# Side-chain replacements in a minibinder against a FeoA domain protein

The target was a FeoA domain protein from Clostridium.

Target sequence: MFANLSMNKLRKSKNMSESKNRLPVHKFGVNLTEIEVGKSAKVRELQGNTILIKMLKSMGIIPDTIIIKKSAILAEGPIVIEKGPMQFAVGYEMARNIIVDPI

Starting binder sequence: EDYVEMAKSSNSLFIKINLVVLEFHKEDGKYYLEVYMTDSPDPDDFEPDEDKGVIVVSDSEEDIINILEKVLELLQ

The two are predicted to dock like this:
């Protein structure tokens, strides 16, 4: 129920103008969208200096943090991760900027 | 202006600062903070950019309130 409710709120406006032509992200490893559901990974870096990236860091998504990918929607929907006792539903574009080392 | 105390005393709270919306709510023993961008600084515009947002959830109110405080510091 939480995942469905959270995903609905994050996906509210995406259905209206589907565009699959996202800008490439500079790749110095794999990003959060590219690891398998159920796998653990260590955060290597967050690319960019936007306010949302700074907020992710303040929430504890920082280098050397261990996370577990819990779910993902195939239509480039939110990515759910677990970090210790907390869960995060991360918008797809932000998830592309989270570079990780699979464990 | 005392958003932390407002969050503690209500079931839900929406805060918009410039282009950023913060949503705090409690449900079934869990605490949620959603943060997302909008396209406009209009205080009545809450239309999210769904690819540029994050929701954090915990069973610990203190953890979510601490995150809210840190996020508010970044926005001020």

All structures and effects on binding described here were predicted by computation, and none was measured in the laboratory.

## Design 1: K70R+L74R

K70R+L74R, both in the binder's second helix, left predicted affinity essentially unchanged. Arg70 kept the lysine's contact with target Ser58 and added a hydrogen bond to its backbone. Arg74 also lay against Ser58, giving up the leucine's packing on target Lys54 and Met55. The polar gain may have offset the lost packing. The starting design remained the parent.

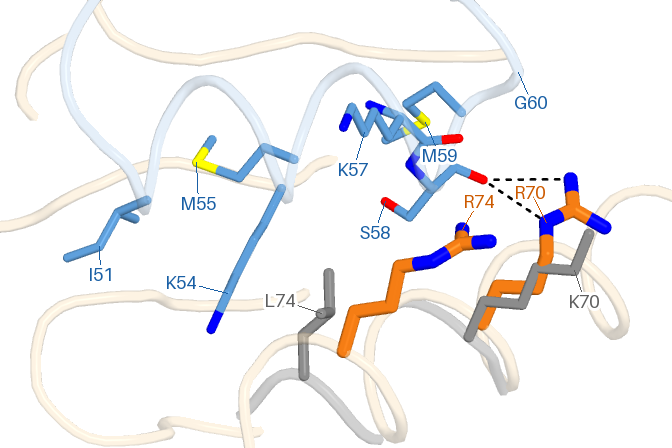
K70R+L74R near target Lys54, Met55 and Ser58, with old side chains in gray, new ones in orange and target residues in blue. In every panel, a dashed line is a polar contact in that particular model; the description keeps to bonds found in a majority of the models.

## Design 2: K52N+I67V

Predicted affinity increased with K52N+I67V. Binder loop residue 52 moved from target Glu93 to Leu52. In the second helix, the smaller Val67 still touched target Met59 but no longer reached Met86. These contacts did not explain the gain, and neither replacement was tested alone. This design became the parent.

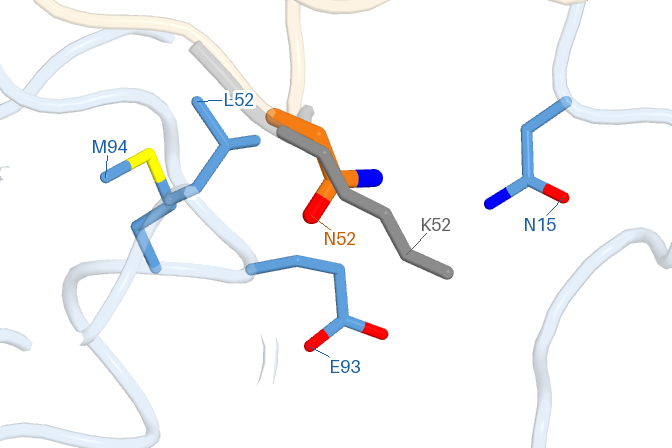
K52N with target Leu52, Glu93 and Met94.

## Design 3: M37L

M37L, in the binder's third strand, was predicted to be tolerated. Methionine had packed against target Ile51 and Leu52, whereas leucine touched Asn49 and Leu52. A similarly sized hydrophobic side chain apparently served about as well, and the parent was retained.

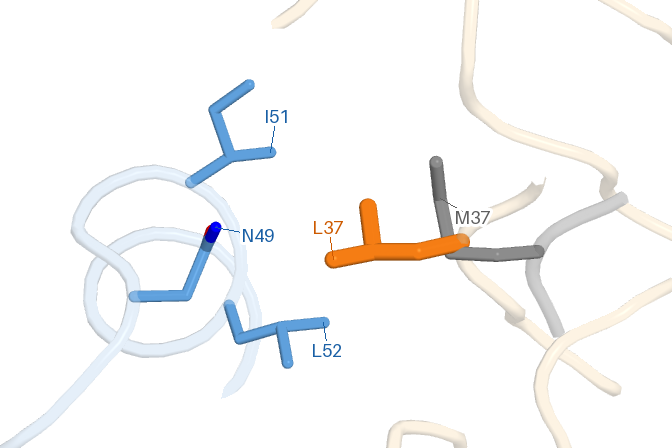
M37L beside target Asn49, Ile51 and Leu52.

## Design 4: V54Q+S58D

V54Q+S58D, in the binder's fourth strand, was predicted to be severely damaging. Val54 had occupied a hydrophobic patch formed by target Leu56, Met59, Phe88, Val90 and Met94, while binder Ser58 had only grazed target Pro85 and Met86. The variant could not be placed reliably on the target. Burying a polar amide in that patch was a plausible cause, although the new aspartate may also have contributed. Both replacements were discarded.

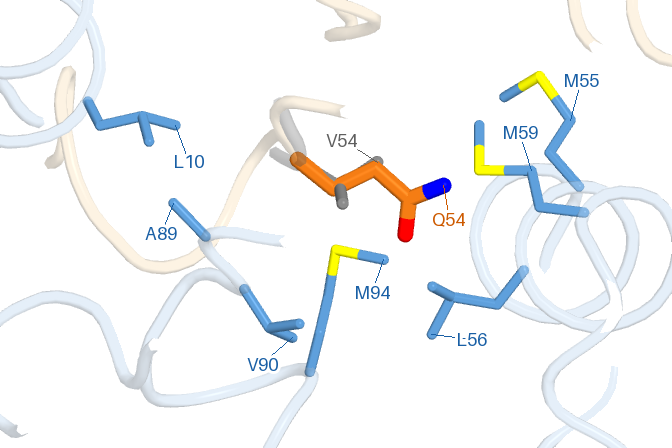
V54Q, laid onto the parent's pose, among target Leu56, Met59, Val90 and Met94.

## Design 5: D49G+D51M

The loop replacements D49G+D51M had no appreciable predicted effect. Binder Asp49 had scarcely reached target Lys12, and glycine made no lasting contact. Met51 exchanged the aspartate's backbone hydrogen bonds with target Glu93 and Met94 for one to Ser13. Binder Glu34 also gained a salt bridge with target Lys9, so new interactions may have compensated for the losses. The parent was kept.

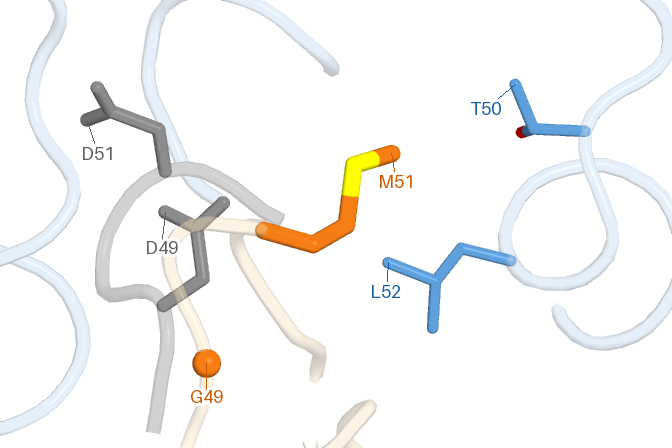
D49G+D51M, with the old binder laid onto the new pose, near target Thr50 and Leu52.

## Design 6: V35I+E50D+V57L+S58L

Predicted affinity decreased with V35I+E50D+V57L+S58L. In the binder's strands, Ile35 added target Leu52 to its Met55 contact, Leu57 preserved backbone pairing with Gln87, and Leu58 packed on Pro85 and Met86. Loop residue 50 moved from target Arg11 to Leu10. However, binder Val54 lost target Met59 and Val90, suggesting that the bulkier side chains had disturbed the seating of the fourth strand. None was carried forward.

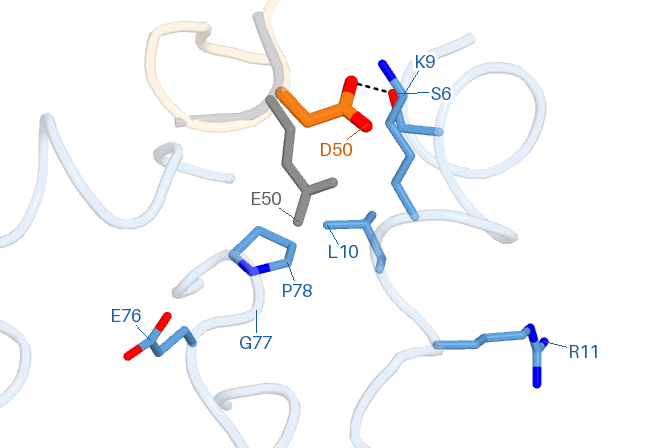
E50D near target Lys9, Leu10 and Arg11.

## Design 7: V54A

V54A alone was predicted to weaken binding. Alanine only brushed the target patch around Leu56, Met59, Val90 and Met94 that valine had packed against, and the binder shifted. With these neighbors, a methyl group probably left the patch underfilled. The parent kept Val54.

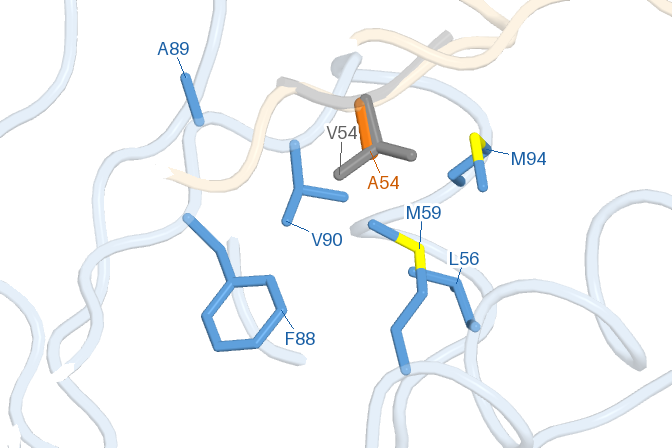
V54A facing target Leu56, Met59, Phe88, Val90 and Met94.

## Design 8: V71L

The predicted effect of V71L, in the binder's second helix, was positive. Valine had touched target Met55, and the longer leucine reached Met59 as well. Binder Leu75 also came against Met55, and binder Asp51 gained a salt bridge with target Lys14. Better coverage of the methionines was a likely benefit, and leucine generally suits a helix better than valine does. This design became the parent.

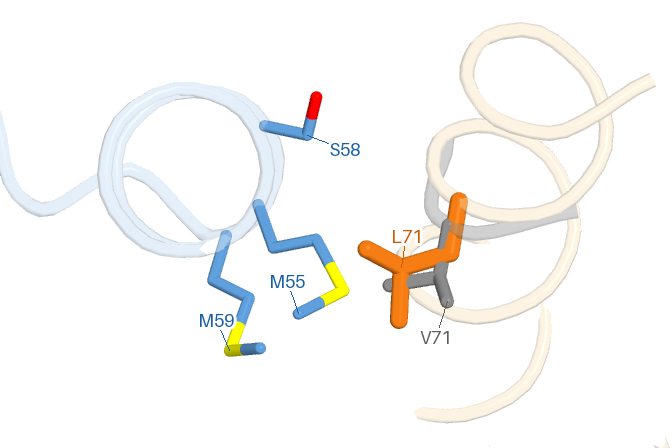
V71L against target Met55, Ser58 and Met59.

## Design 9: E50P+V54A+V56I+L74R

E50P+V54A+V56I+L74R was predicted to strengthen binding. In the binder's loop, Pro50 touched target Ser13, where glutamate had touched Leu10. Ala54 kept only Met59 from the valine's patch, while the larger Ile56 held target Phe88 and traded Met86 for Met59. On the helix, Arg74 replaced packing against target Lys54 and Met55 with a backbone hydrogen bond to Lys54 and a hydrogen bond to Ser58.

V54A had been predicted to be harmful alone, so Ile56 and the inherited Leu71 may have made up for its smaller size. No single replacement could be credited, and all four passed into the new parent.

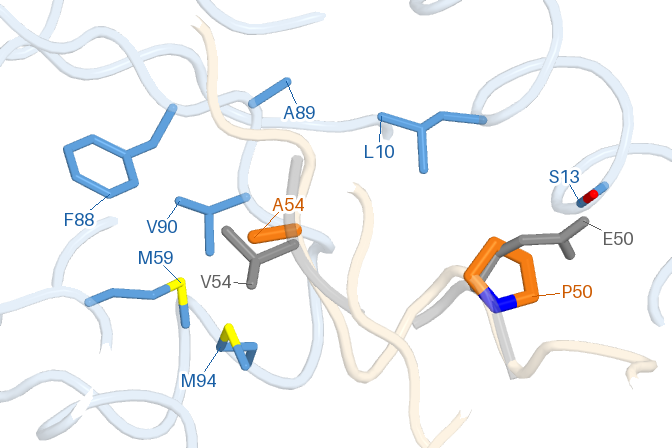
E50P+V54A with target Ser13, Met59, Phe88 and Val90.

## Design 10: Y36H+D49P+S58V+L71I

Predicted affinity fell sharply with Y36H+D49P+S58V+L71I. Binder Tyr36 had packed on target Leu10, and binder Leu71 on target Met55 and Ser58, while positions 49 and 58 had been marginal. The binder adopted a different pose in which none of the new residues held a stable contact. Lost hydrophobic packing or a loop constrained by proline could have been responsible. The parent was retained.

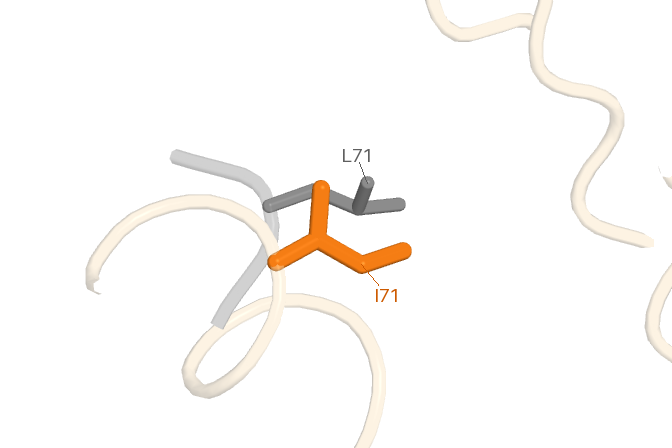
L71I, with the old binder laid onto the new pose and no target residue close enough to be drawn.

## Design 11: E34L+M37F

The predicted effect of E34L+M37F, in the binder's third strand, was negative. Leu34 still touched target Lys9 but could not form the glutamate's salt bridge. Phe37 kept the methionine's contacts with target Ile51, Leu52 and Met55. Elsewhere, binder Tyr36 left target Leu10, and binder Asp51 lost its salt bridge with Arg22. Weaker charge pairing offered one explanation, though the rigid ring could not be excluded. Neither replacement was kept.

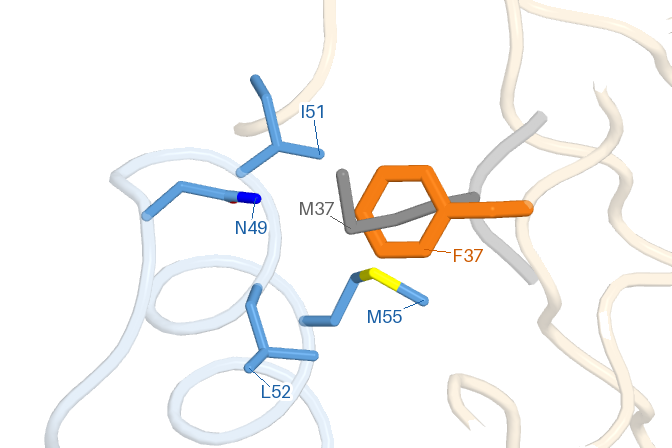
M37F beside target Ile51, Leu52 and Met55.

## Design 12: N52Q

N52Q was predicted to be harmless. In this parent, binder loop residue Asn52 lay against target Glu93, and glutamine did the same. The loop apparently accommodated either amide, and the parent was unchanged.

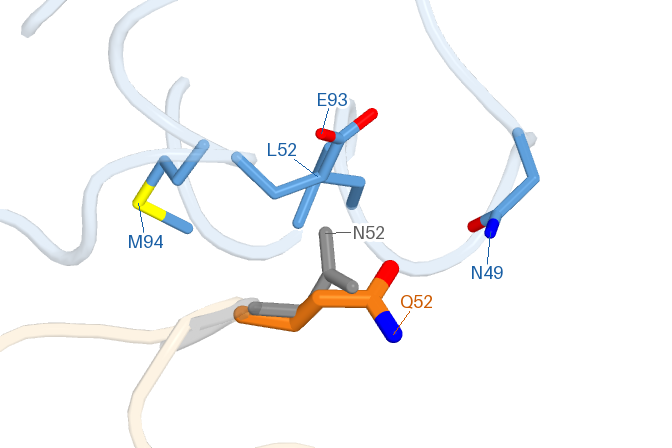
N52Q near target Leu52, Glu93 and Met94.

## Design 13: V20A+V57D+S58I+D63Q

V20A+V57D+S58I+D63Q was predicted to weaken binding greatly. Binder Val57 had paired with the backbone of target Gln87 and packed on Phe2 and Gln87. Binder Asp63 had touched target Met86, while positions 20 and 58 had contributed little contact. The pose changed, and all four positions lost steady contact with the target. Aspartate favors strands poorly and may have disrupted the pairing, but its effect was not isolated. The design was set aside.

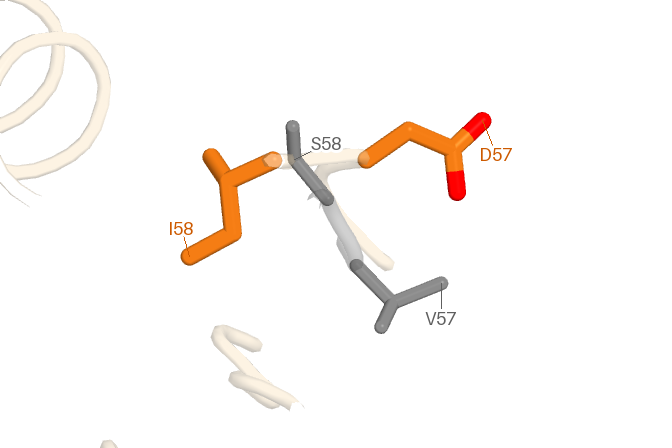
V57D+S58I, with the old binder laid onto the new pose and no target residue near enough to be drawn.

## Design 14: A7K+K16V+A54V+R74E

A large decrease in predicted affinity followed A7K+K16V+A54V+R74E. Binder positions 7 and 16 lay outside the interface before and after. Val54 regained target Phe88 and Val90, while Glu74 kept the backbone hydrogen bond to target Lys54 but lost the bond to Ser58. These changes hardly accounted for so large a drop. Valine may have crowded the interface now that Ile56 was present, or the distant replacements may have affected the fold. The parent was kept.

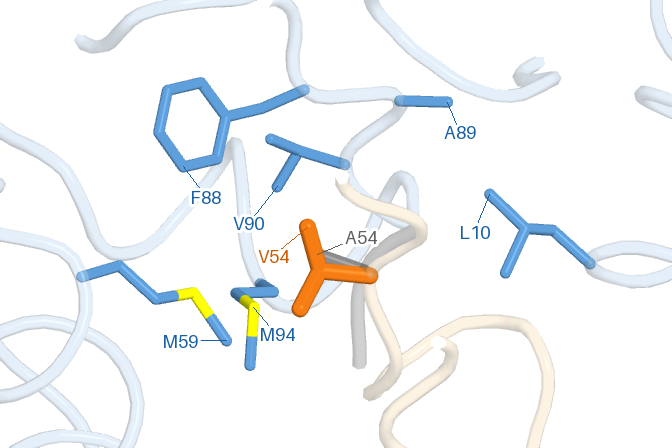
A54V facing target Met59, Phe88 and Val90.

## Design 15: Y36F+V57Y

Predicted affinity held steady with the strand replacements Y36F+V57Y. Binder Phe36 packed on target Leu10 as tyrosine had, suggesting that the hydroxyl was dispensable. Tyr57 preserved the contacts with target Phe2 and Gln87, including the backbone pairing, and also reached Met1. The extra contact brought no evident benefit, and neither replacement was adopted.

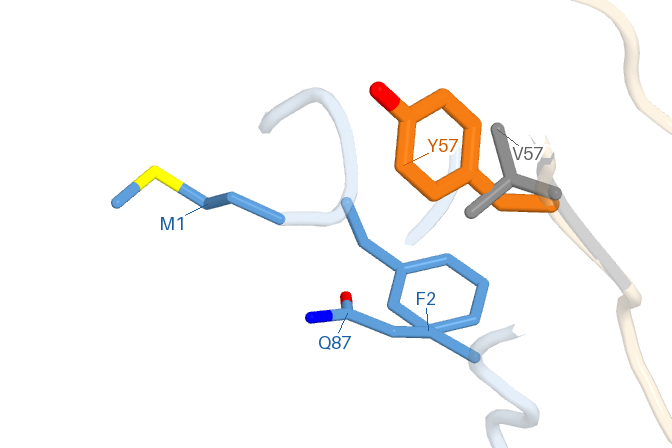
V57Y with target Met1, Phe2 and Gln87.

## Design 16: I55Y

I55Y, in the binder's fourth strand, was predicted to be harmful. Tyrosine kept the backbone hydrogen bond to target Ala89 and the packing on Phe2 and Ser6, but lost Leu10. Binder Glu23 also lost its salt bridge with target Lys9. The long, flat ring probably fitted against this target helix less well than the compact isoleucine, which was retained.

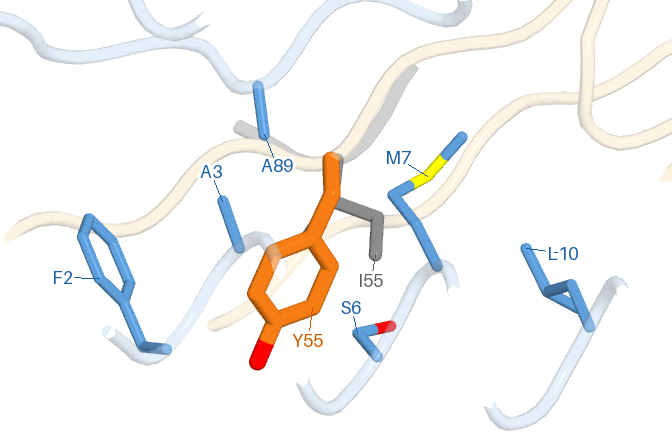
I55Y among target Phe2, Ser6, Leu10 and Ala89.

## Final design and preferences of the target

Design 9 was the best overall. It carried E50P+K52N+V54A+V56I+I67V+V71L+L74R relative to the starting binder, with much higher predicted affinity and a confidently modelled interface.

Final binder sequence: EDYVEMAKSSNSLFIKINLVVLEFHKEDGKYYLEVYMTDSPDPDDFEPDPDNGAIIVSDSEEDIINVLEKLLERLQ

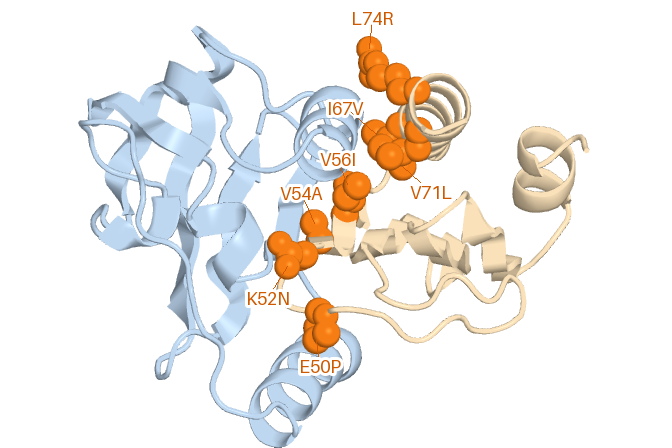
The final complex, with the target in pale blue, the binder in pale orange and side chains that differ from the start as orange spheres.

The predictions favored a binder strand whose backbone paired through Gly53, Ile55 and Val57 with target Gly91, Ala89 and Gln87. Isoleucine suited position 55 better than tyrosine, while position 57 accepted valine or tyrosine. Binder positions 54 and 56 favored nonpolar side chains facing target Met59 and Phe88, apparently sized together: alanine at 54 lowered predicted affinity alone but belonged to the best design alongside Ile56 and Leu71.

The target's Ile51, Leu52, Met55 and Met59 surface favored hydrophobic cover from binder Val35, methionine or leucine at 37, and especially leucine at 71. Position 36 accepted tyrosine or phenylalanine against target Leu10. Around the edge of the final model, binder Glu23 and Glu34 paired with target Lys9, binder Asp51 with target Lys14, Lys20 and Arg22, and binder Arg74 hydrogen-bonded to target Lys54 and Ser58, though none of these was shown to be essential.

The predictions argued against glutamine at binder position 54, aspartate at 57, glutamate at 74, removal of the charge at 34, and any tested replacement of binder Ser58. Each appeared only in combination with other replacements, so these cautions were less certain than the preferences for Ile55 and Leu71.